A phenylalanine on a loop, with a tyrosine and several aliphatic side chains nearby, marks this site on the target, a bacterial class I SAM-dependent methyltransferase.

Target sequence: MKRFYCSLLILVLNLHGNIGTYGFVQFKNHYFVETGTFRGDAVARALKEGFQEVYSIEFFDILVKSAKKRFENFKNVTIIHGDSKNALWDIIKDLDKPITFWLDAHIYPPHEGIVNCPLIQELEQIKKHPIKTHTILIDDLSCCDTLAFDYLSLHDLINKIKEINFDYVFELLAGGDNDEVKNNVLCARIPAK

Starting minibinder: MLKFDLEKIDDMDAEEFEEYMEEKAEEADDPADIRLIELMRAMWEATREEGVPISPNFPGFYR

Co-folded model of the target and the binder:
Amino acid sequence: MKRFYCSLLILVLNLHGNIGTYGFVQFKNHYFVETGTFRGDAVARALKEGFQEVYSIEFFDILVKSAKKRFENFKNVTIIHGDSKNALWDIIKDLDKPITFWLDAHIYPPHEGIVNCPLIQELEQIKKHPIKTHTILIDDLSCCDTLAFDYLSLHDLINKIKEINFDYVFELLAGGDNDEVKNNVLCARIPAK
Amino acid sequence: MLKFDLEKIDDMDAEEFEEYMEEKAEEADDPADIRLIELMRAMWEATREEGVPISPNFPGFYR
């Protein structure tokens, strides 16, 4: 008998628009929580799009300082200096409504023998939360199967998210400012009825 | 993996820095290189704001 086709789950594409063009507003919840603040451009976008409370974690002290200056006049923005491998839970544990997660904290430069990518630890902290219907967006899928992501595959990420809730539906979206990086964002949502 | 000459970067003005980063973008050949370039741009801007050198603030070999 011939080898039959792979039973890989086919991701549903284009249920939502790409991040560069359509932003985070299509995934609006009360809370926006980002890992990897950088310059704060995603924080600024979430504010403009009307998220009520915005949290962002940054590992590098100089970037925290810069982001805190940038958002000093916004009382609904909280910039946290921390490692998202362990600091995410303390931020989300008391949040009582669905969250939109933008997971974008990745180690640079990557090295063998350390944890370069915090995604598994971040997802374990999200799994601990009593709400099981958060929207989860993961950037930089082009780093899957590389040292930068500790060789995590897209399937590893999908399986990890299904441990939170088996009913998650997945999409691949383009990332970057002008949607130039195809299939670079994993979107995980629980469909509305 | 991209390499950056941090000592040279600390002495650059904005035009020189942008030209250097464009050269590094052309050298990029794996997905993590793009993220390194984005990190360097963010760190350079932040360190300029604070008047401090990039070299103590740019990540070393591991976290």
């Amino acid at each position: 008998m011939k080898r039959f086709y792979c039973s890989l789950l086919i991701l549903v594409l284009n249920l939502h628009g790409n991040i560069g063009t359509y932003g985070f507003v299509q995934f609006k919840n009360h809370y926006f929580v980002e890992t990897g603040t950088f310059r704060g451009d995603a924080v600024a976008r979430a504010l403009k799009e009307g998220f009520q409370e915005v949290y962002s974690i940054e590992f590098f002290d100089i970037l925290v300082k810069s982001a805190k200056k940038r958002f000093e006049n916004f009382k609904n923005v909280t910039i946290i200096h921390g490692d998202s491998k362990n600091a995410l839970w303390d931020i989300i544990k008391d949040l009582d409504k669905p969250i939109t997660f933008w997971l974008d904290a990745h180690i640079y430069p990557p090295h063998e023998g350390i944890v370069n990518c915090p995604l598994i630890q971040e997802l374990e902290q999200i799994k601990k939360h009593p709400i099981k219907t958060h929207t989860i967006l993961i950037d930089d899928l082009s780093c899957c199967d590389t040292l930068a992501f500790d060789y995590l595959s897209l399937h590893d990420l999908i399986n990890k998210i299904k441990e939170i809730n088996f009913d998650y539906v997945f999409e691949l979206l383009a990332g970057g400012d002008n949607d130039e990086v195809k299939n670079n964002v994993l979107c995980a949502r629980i469909p509305a009825k | 993996m991209l390499k950056f000459d941090l000592e040279k970067i600390d002495d650059m003005d904005a035009e020189e820095f942008e030209e250097y980063m464009e050269e590094k973008a052309e050298e990029a050949d794996d997905p993590a290189d793009i993220r390194l370039i984005e990190l360097m741009r963010a760190m350079w801007e932040a360190t300029r704001e604070e008047g401090v050198p990039i070299s103590p603030n740019f990540p070393g070999f591991y976290r």

Every structure and outcome here comes from computational prediction, and none has been confirmed by experiment.

That phenylalanine is the target's F60. The binder's third helix lays L36, L39 and M43 across the surrounding hydrophobic surface, and its C-terminal loop reaches the target's H111. Each candidate is compared with the template, the best design so far.

## Positions 39 and 52

What happens with L39->Y + V52->A?

Result: Predicted binding is weaker. Leucine, in the third helix, rests against the target's F38, F60 and Y108; tyrosine trades Y108 for L63. In the binder's loop, alanine gives up valine's faint touch on target I62. Either change could be responsible.

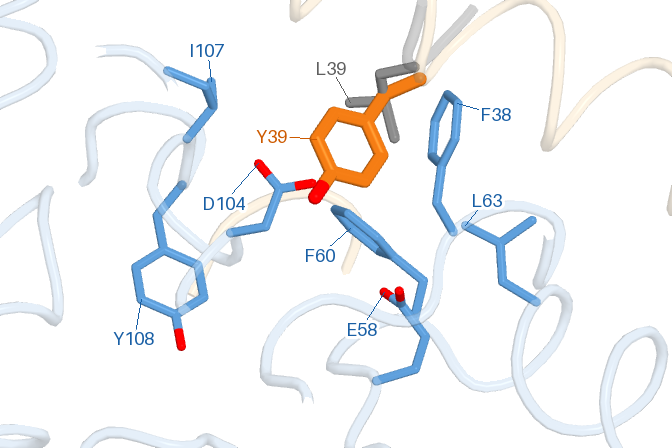
L39->Y near target F38, F60, L63 and Y108, with the old side chain gray, the new one orange and target residues blue. Dashes in these pictures mark polar contacts in a single prediction; the description keeps to bonds found in a majority of the models.

## Positions 45 and 62

How does E45->R + Y62->H fare?

Result: The pair is predicted to be severely damaging. The helix's E45 forms a salt bridge with target R39, and the loop's Y62 contacts target H111. The candidate cannot be placed reliably. Repulsion between arginines is plausible, but the histidine may also matter.

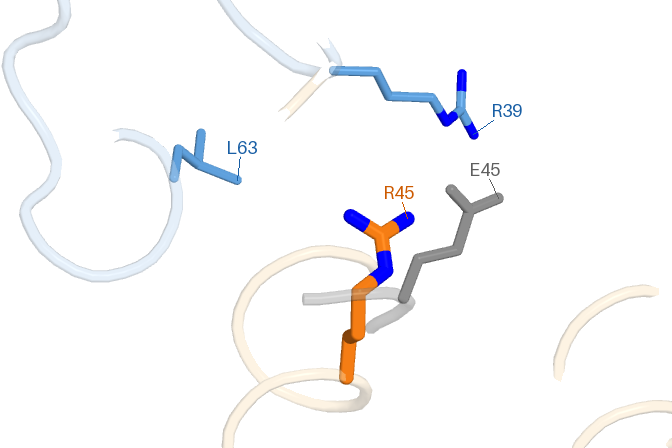
E45->R laid onto the template's pose, beside target R39 and L63.

## Position 63

Does R63->M, at the binder's C-terminus, make a difference?

Result: Predicted binding is about the same, so the template stays. Arginine only grazes the target's I107 and I114, and methionine finds no lasting partner. Binder E49 gains a salt bridge to target K69, without evident benefit.

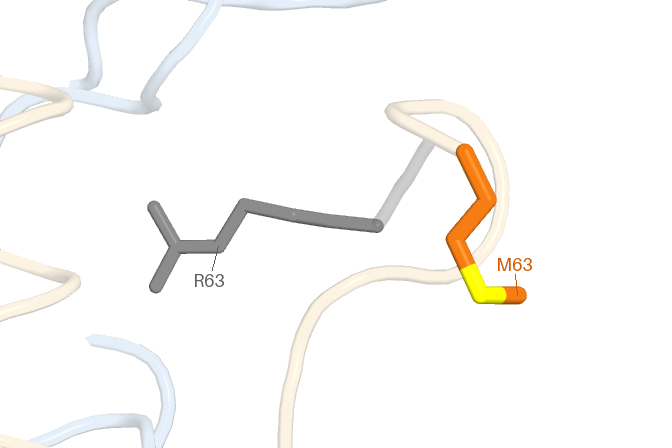
R63->M, with the old binder laid onto the new pose and no target residue close enough to draw.

## Positions 36 and 47

What about L36->V + T47->V, both in the third helix?

Result: This is a far poorer predicted binder, with no dependable placement. In the template, L36 lies against target Y108 and P109, while T47 brushes target I62. Valine is shorter than leucine and less suited to helices, which may contribute, though neither change is tested alone.

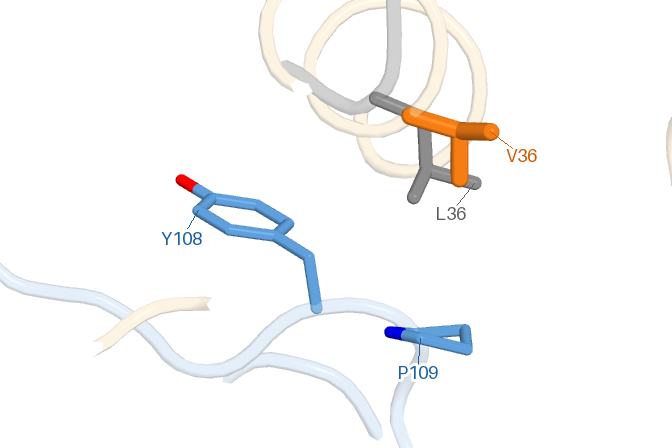
L36->V superimposed on the template's pose, with target Y108 and P109.

## Positions 38 and 52

Where does E38->T + V52->R lead?

Result: It is expected to reduce affinity sharply, and the binder's position becomes uncertain. The helix's E38 scarcely meets target F38, and the loop's V52 scarcely meets target I62, so these contacts do not explain the loss.

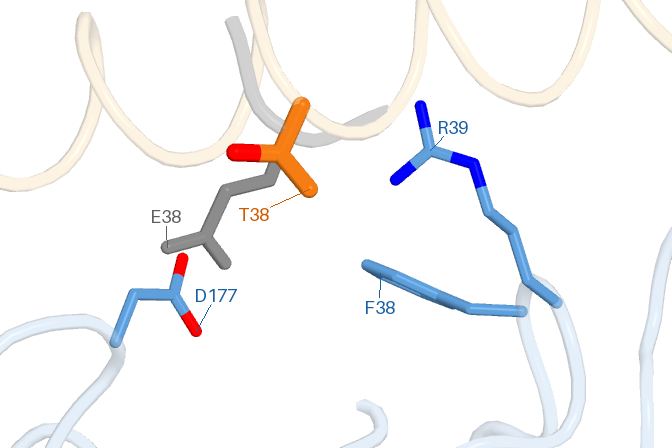
E38->T near target F38, R39 and D177.

## Position 57

What does N57->A do in the binder's loop?

Result: It is predicted to stabilize the complex, and this candidate becomes the template. Asparagine leans on target I62, whereas alanine only skims I62 and F60. Binder T47 now settles against I62, F58 replaces P59 against F60, and Y62 reaches target Y108. A smaller, nonpolar residue may let its neighbors fit more closely.

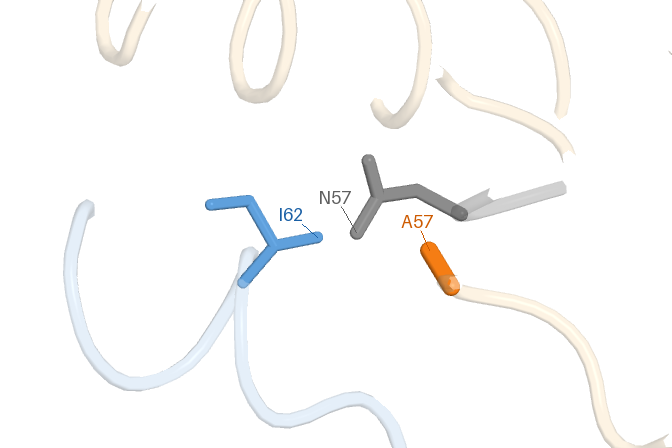
N57->A beside target I62.

## Position 58

And F58->V, next along the loop?

Result: Predicted binding is much weaker. The binder's phenylalanine lies against target F60; valine holds no contact, and the binder shifts. It probably lacks the reach and broad face that let one aromatic ring cover another.

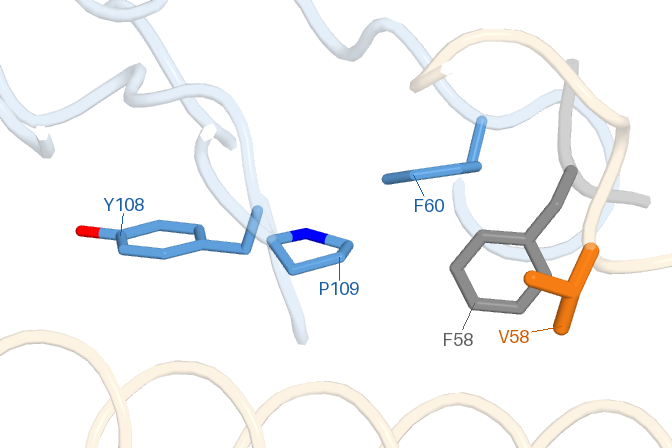
F58->V with target F60, Y108 and P109.

## Position 1

How does the complex respond to M1->F at the binder's N-terminus?

Result: The change is predicted to destabilize it greatly. Methionine sits against target P110, but with phenylalanine no trustworthy arrangement emerges. Perhaps a flexible chain fits where a rigid ring cannot.

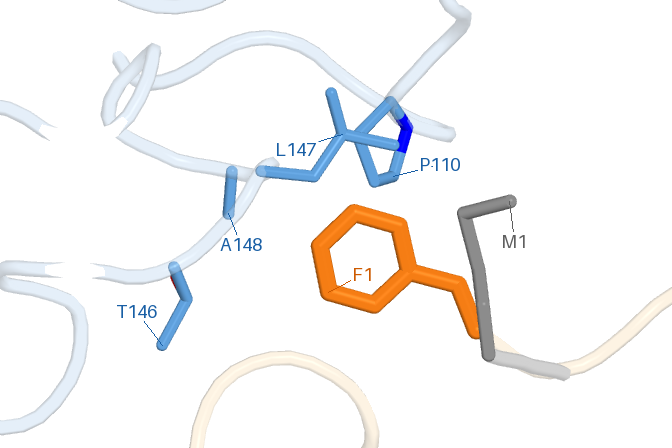
M1->F overlaid on the template's pose, near target P110, T146, L147 and A148.

## Position 35

What follows from R35->H in the third helix?

Result: It is predicted to be tolerated, with no real gain, and is not kept. Arginine forms salt bridges with target D104 and D140. Histidine instead hydrogen-bonds to D140 and nestles against it and target I107. Either these contacts compensate, or the salt bridges contribute little.

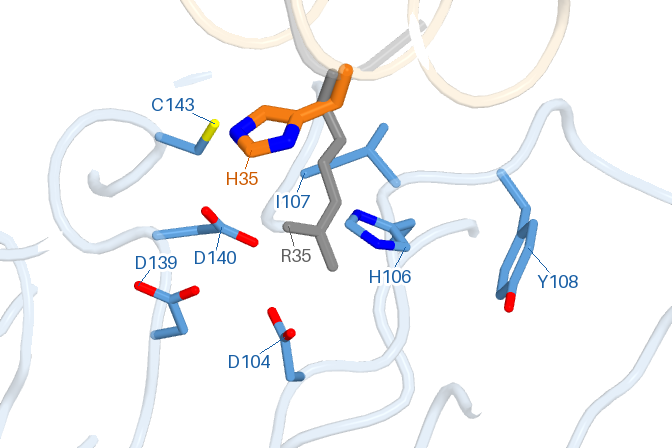
R35->H among target D104, I107 and D140.

## Position 39

How does L39->V compare with the template?

Result: It is a poorer predicted binder. Valine keeps leucine's contact with target F60 but exchanges Y108 for F38. Binder L36 also loses Y108, while A42 gains F38. Together with the earlier tyrosine candidate, which carries another change, this hints that leucine's size and shape suit the aromatic patch.

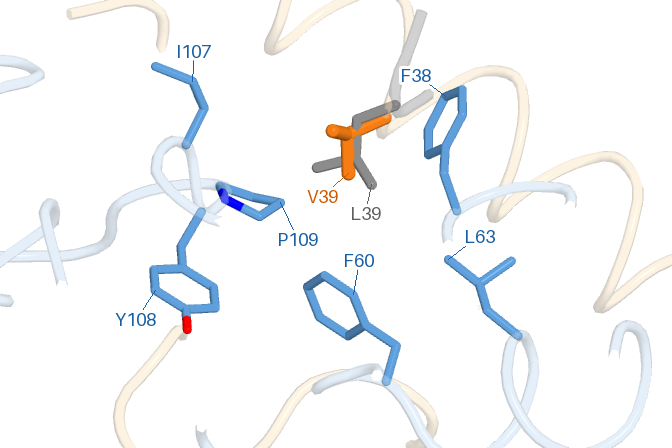
L39->V facing target F38, F60 and Y108.

## Alanine at position 31

Does P31->A, early in the third helix, matter?

Result: Expected affinity is essentially unchanged, and the template keeps proline. Proline rests on target S142, which alanine hardly reaches, suggesting that this contact is worth little.

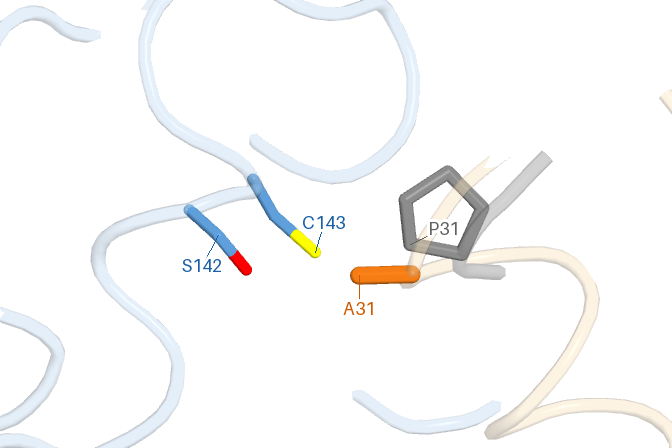
P31->A beside target S142 and C143.

## Tyrosine at position 31

What if the change is P31->Y?

Result: It is expected to enhance affinity and joins the template. Where proline meets only target S142, tyrosine spreads over D140, S142, C143 and V181 and hydrogen-bonds to D140 and N184. A large ring with a hydroxyl seems well matched to this partly polar surface. Elsewhere, binder A42 gains target F38, and binder Y62 loses target Y108.

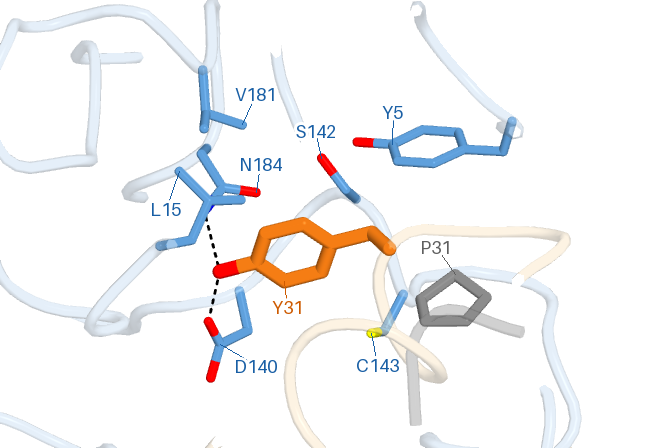
P31->Y with target D140, S142, C143, V181 and N184.

## Positions 36 and 50

What comes of L36->Q + E50->L, along the same helix?

Result: The pair is predicted to destabilize the complex. Glutamine keeps target P109 but loses Y108; leucine at 50 still touches target I62 and K65 but cannot make glutamate's salt bridge to K65. The binder moves, gaining contacts such as a hydrogen bond from its E49 to target S66, while its F58 leaves target F60 and P109. Lost packing, lost charge pairing or both could explain the outcome.

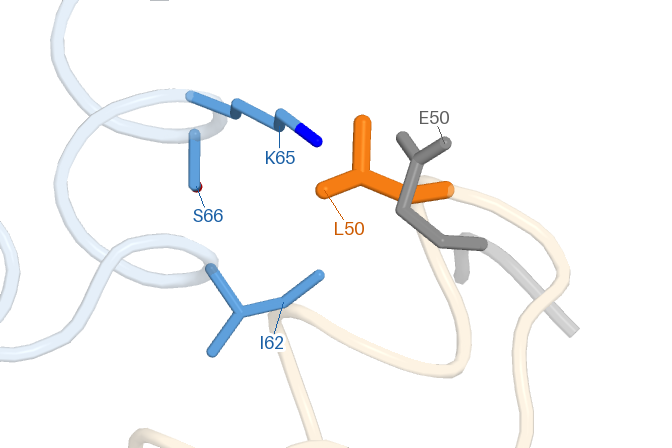
E50->L near target I62, K65 and S66.

## Positions 35 and 60

Which way does R35->K + G60->E go?

Result: The pair is predicted to be advantageous, and both changes enter the template. Lysine retains the helix's contact with target I107 but drops arginine's salt bridges to D104 and D140. At binder loop position 60, neither glycine nor glutamate steadily engages the target. The contacts leave the gain unexplained, and neither change can be credited alone.

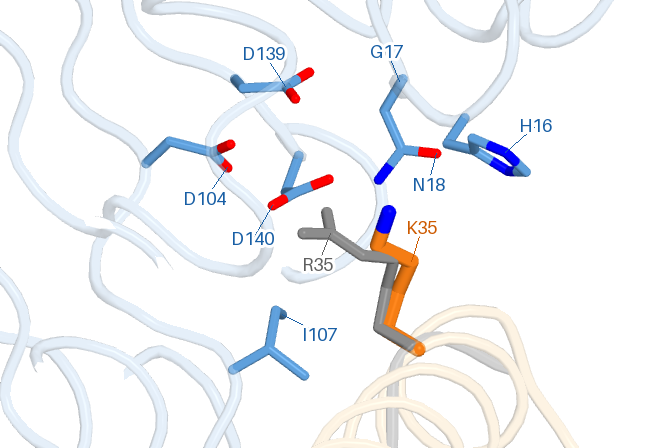
R35->K among target D104, I107 and D140.

## Serine at position 31

What is the effect of Y31->S?

Result: Predicted binding is weaker, so tyrosine stays. Serine hydrogen-bonds to target S142 but gives up the bonds to D140 and N184, along with the ring's packing. A hydroxyl alone appears insufficient without tyrosine's reach and surface.

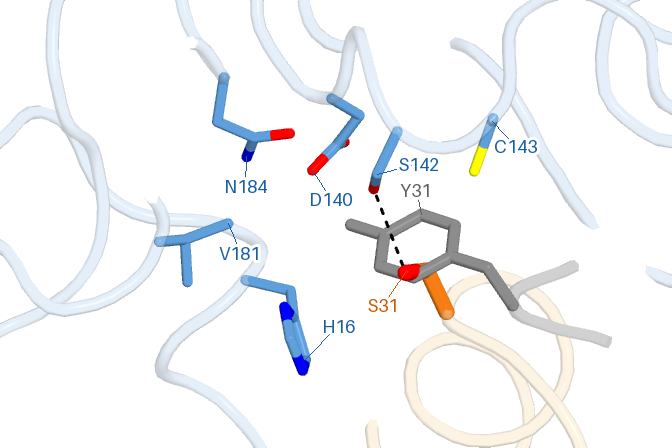
Y31->S with target D140, S142, C143, V181 and N184.

## What the target wants

The best design carries P31->Y + R35->K + N57->A + G60->E. It is a far better predicted binder than the starting design, and its interface is modelled with confidence.

Final sequence: MLKFDLEKIDDMDAEEFEEYMEEKAEEADDYADIKLIELMRAMWEATREEGVPISPAFPEFYR

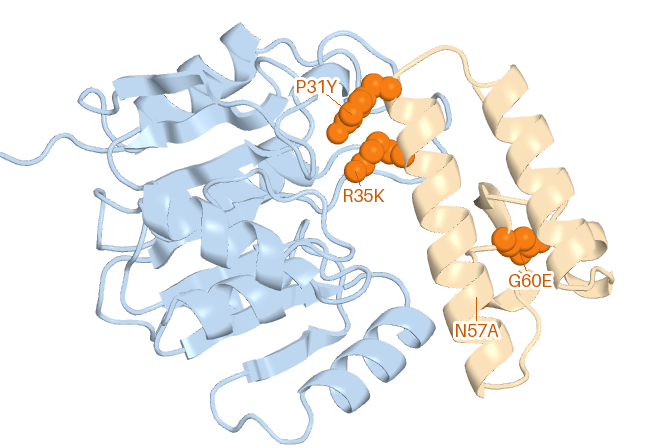
The whole final complex, with the target pale blue, the binder pale orange and side chains that differ from the start as orange spheres.

The predictions favor a hydrophobic binder face: leucine at 39, methionine at 43 and phenylalanine at 58 around target F60, with leucine at 36 along target I107 to P110. They also favor tyrosine at 31 reaching target D140 and N184, a small alanine at 57, and methionine at 1 against target P110. Binder E45 and E50 pair with target R39 and K69 and seem worth keeping, although, like L36, they are only changed in combination. Binder position 35 appears not to need its salt bridges, and lysine there is favored together with glutamate at 60.

In the binder, the predictions argue against valine at 39 or 58, phenylalanine at 1, and shrinking Y31 to serine. More tentatively, they discourage tyrosine at 39, a shorter or polar residue at 36, and a positive charge facing target R39.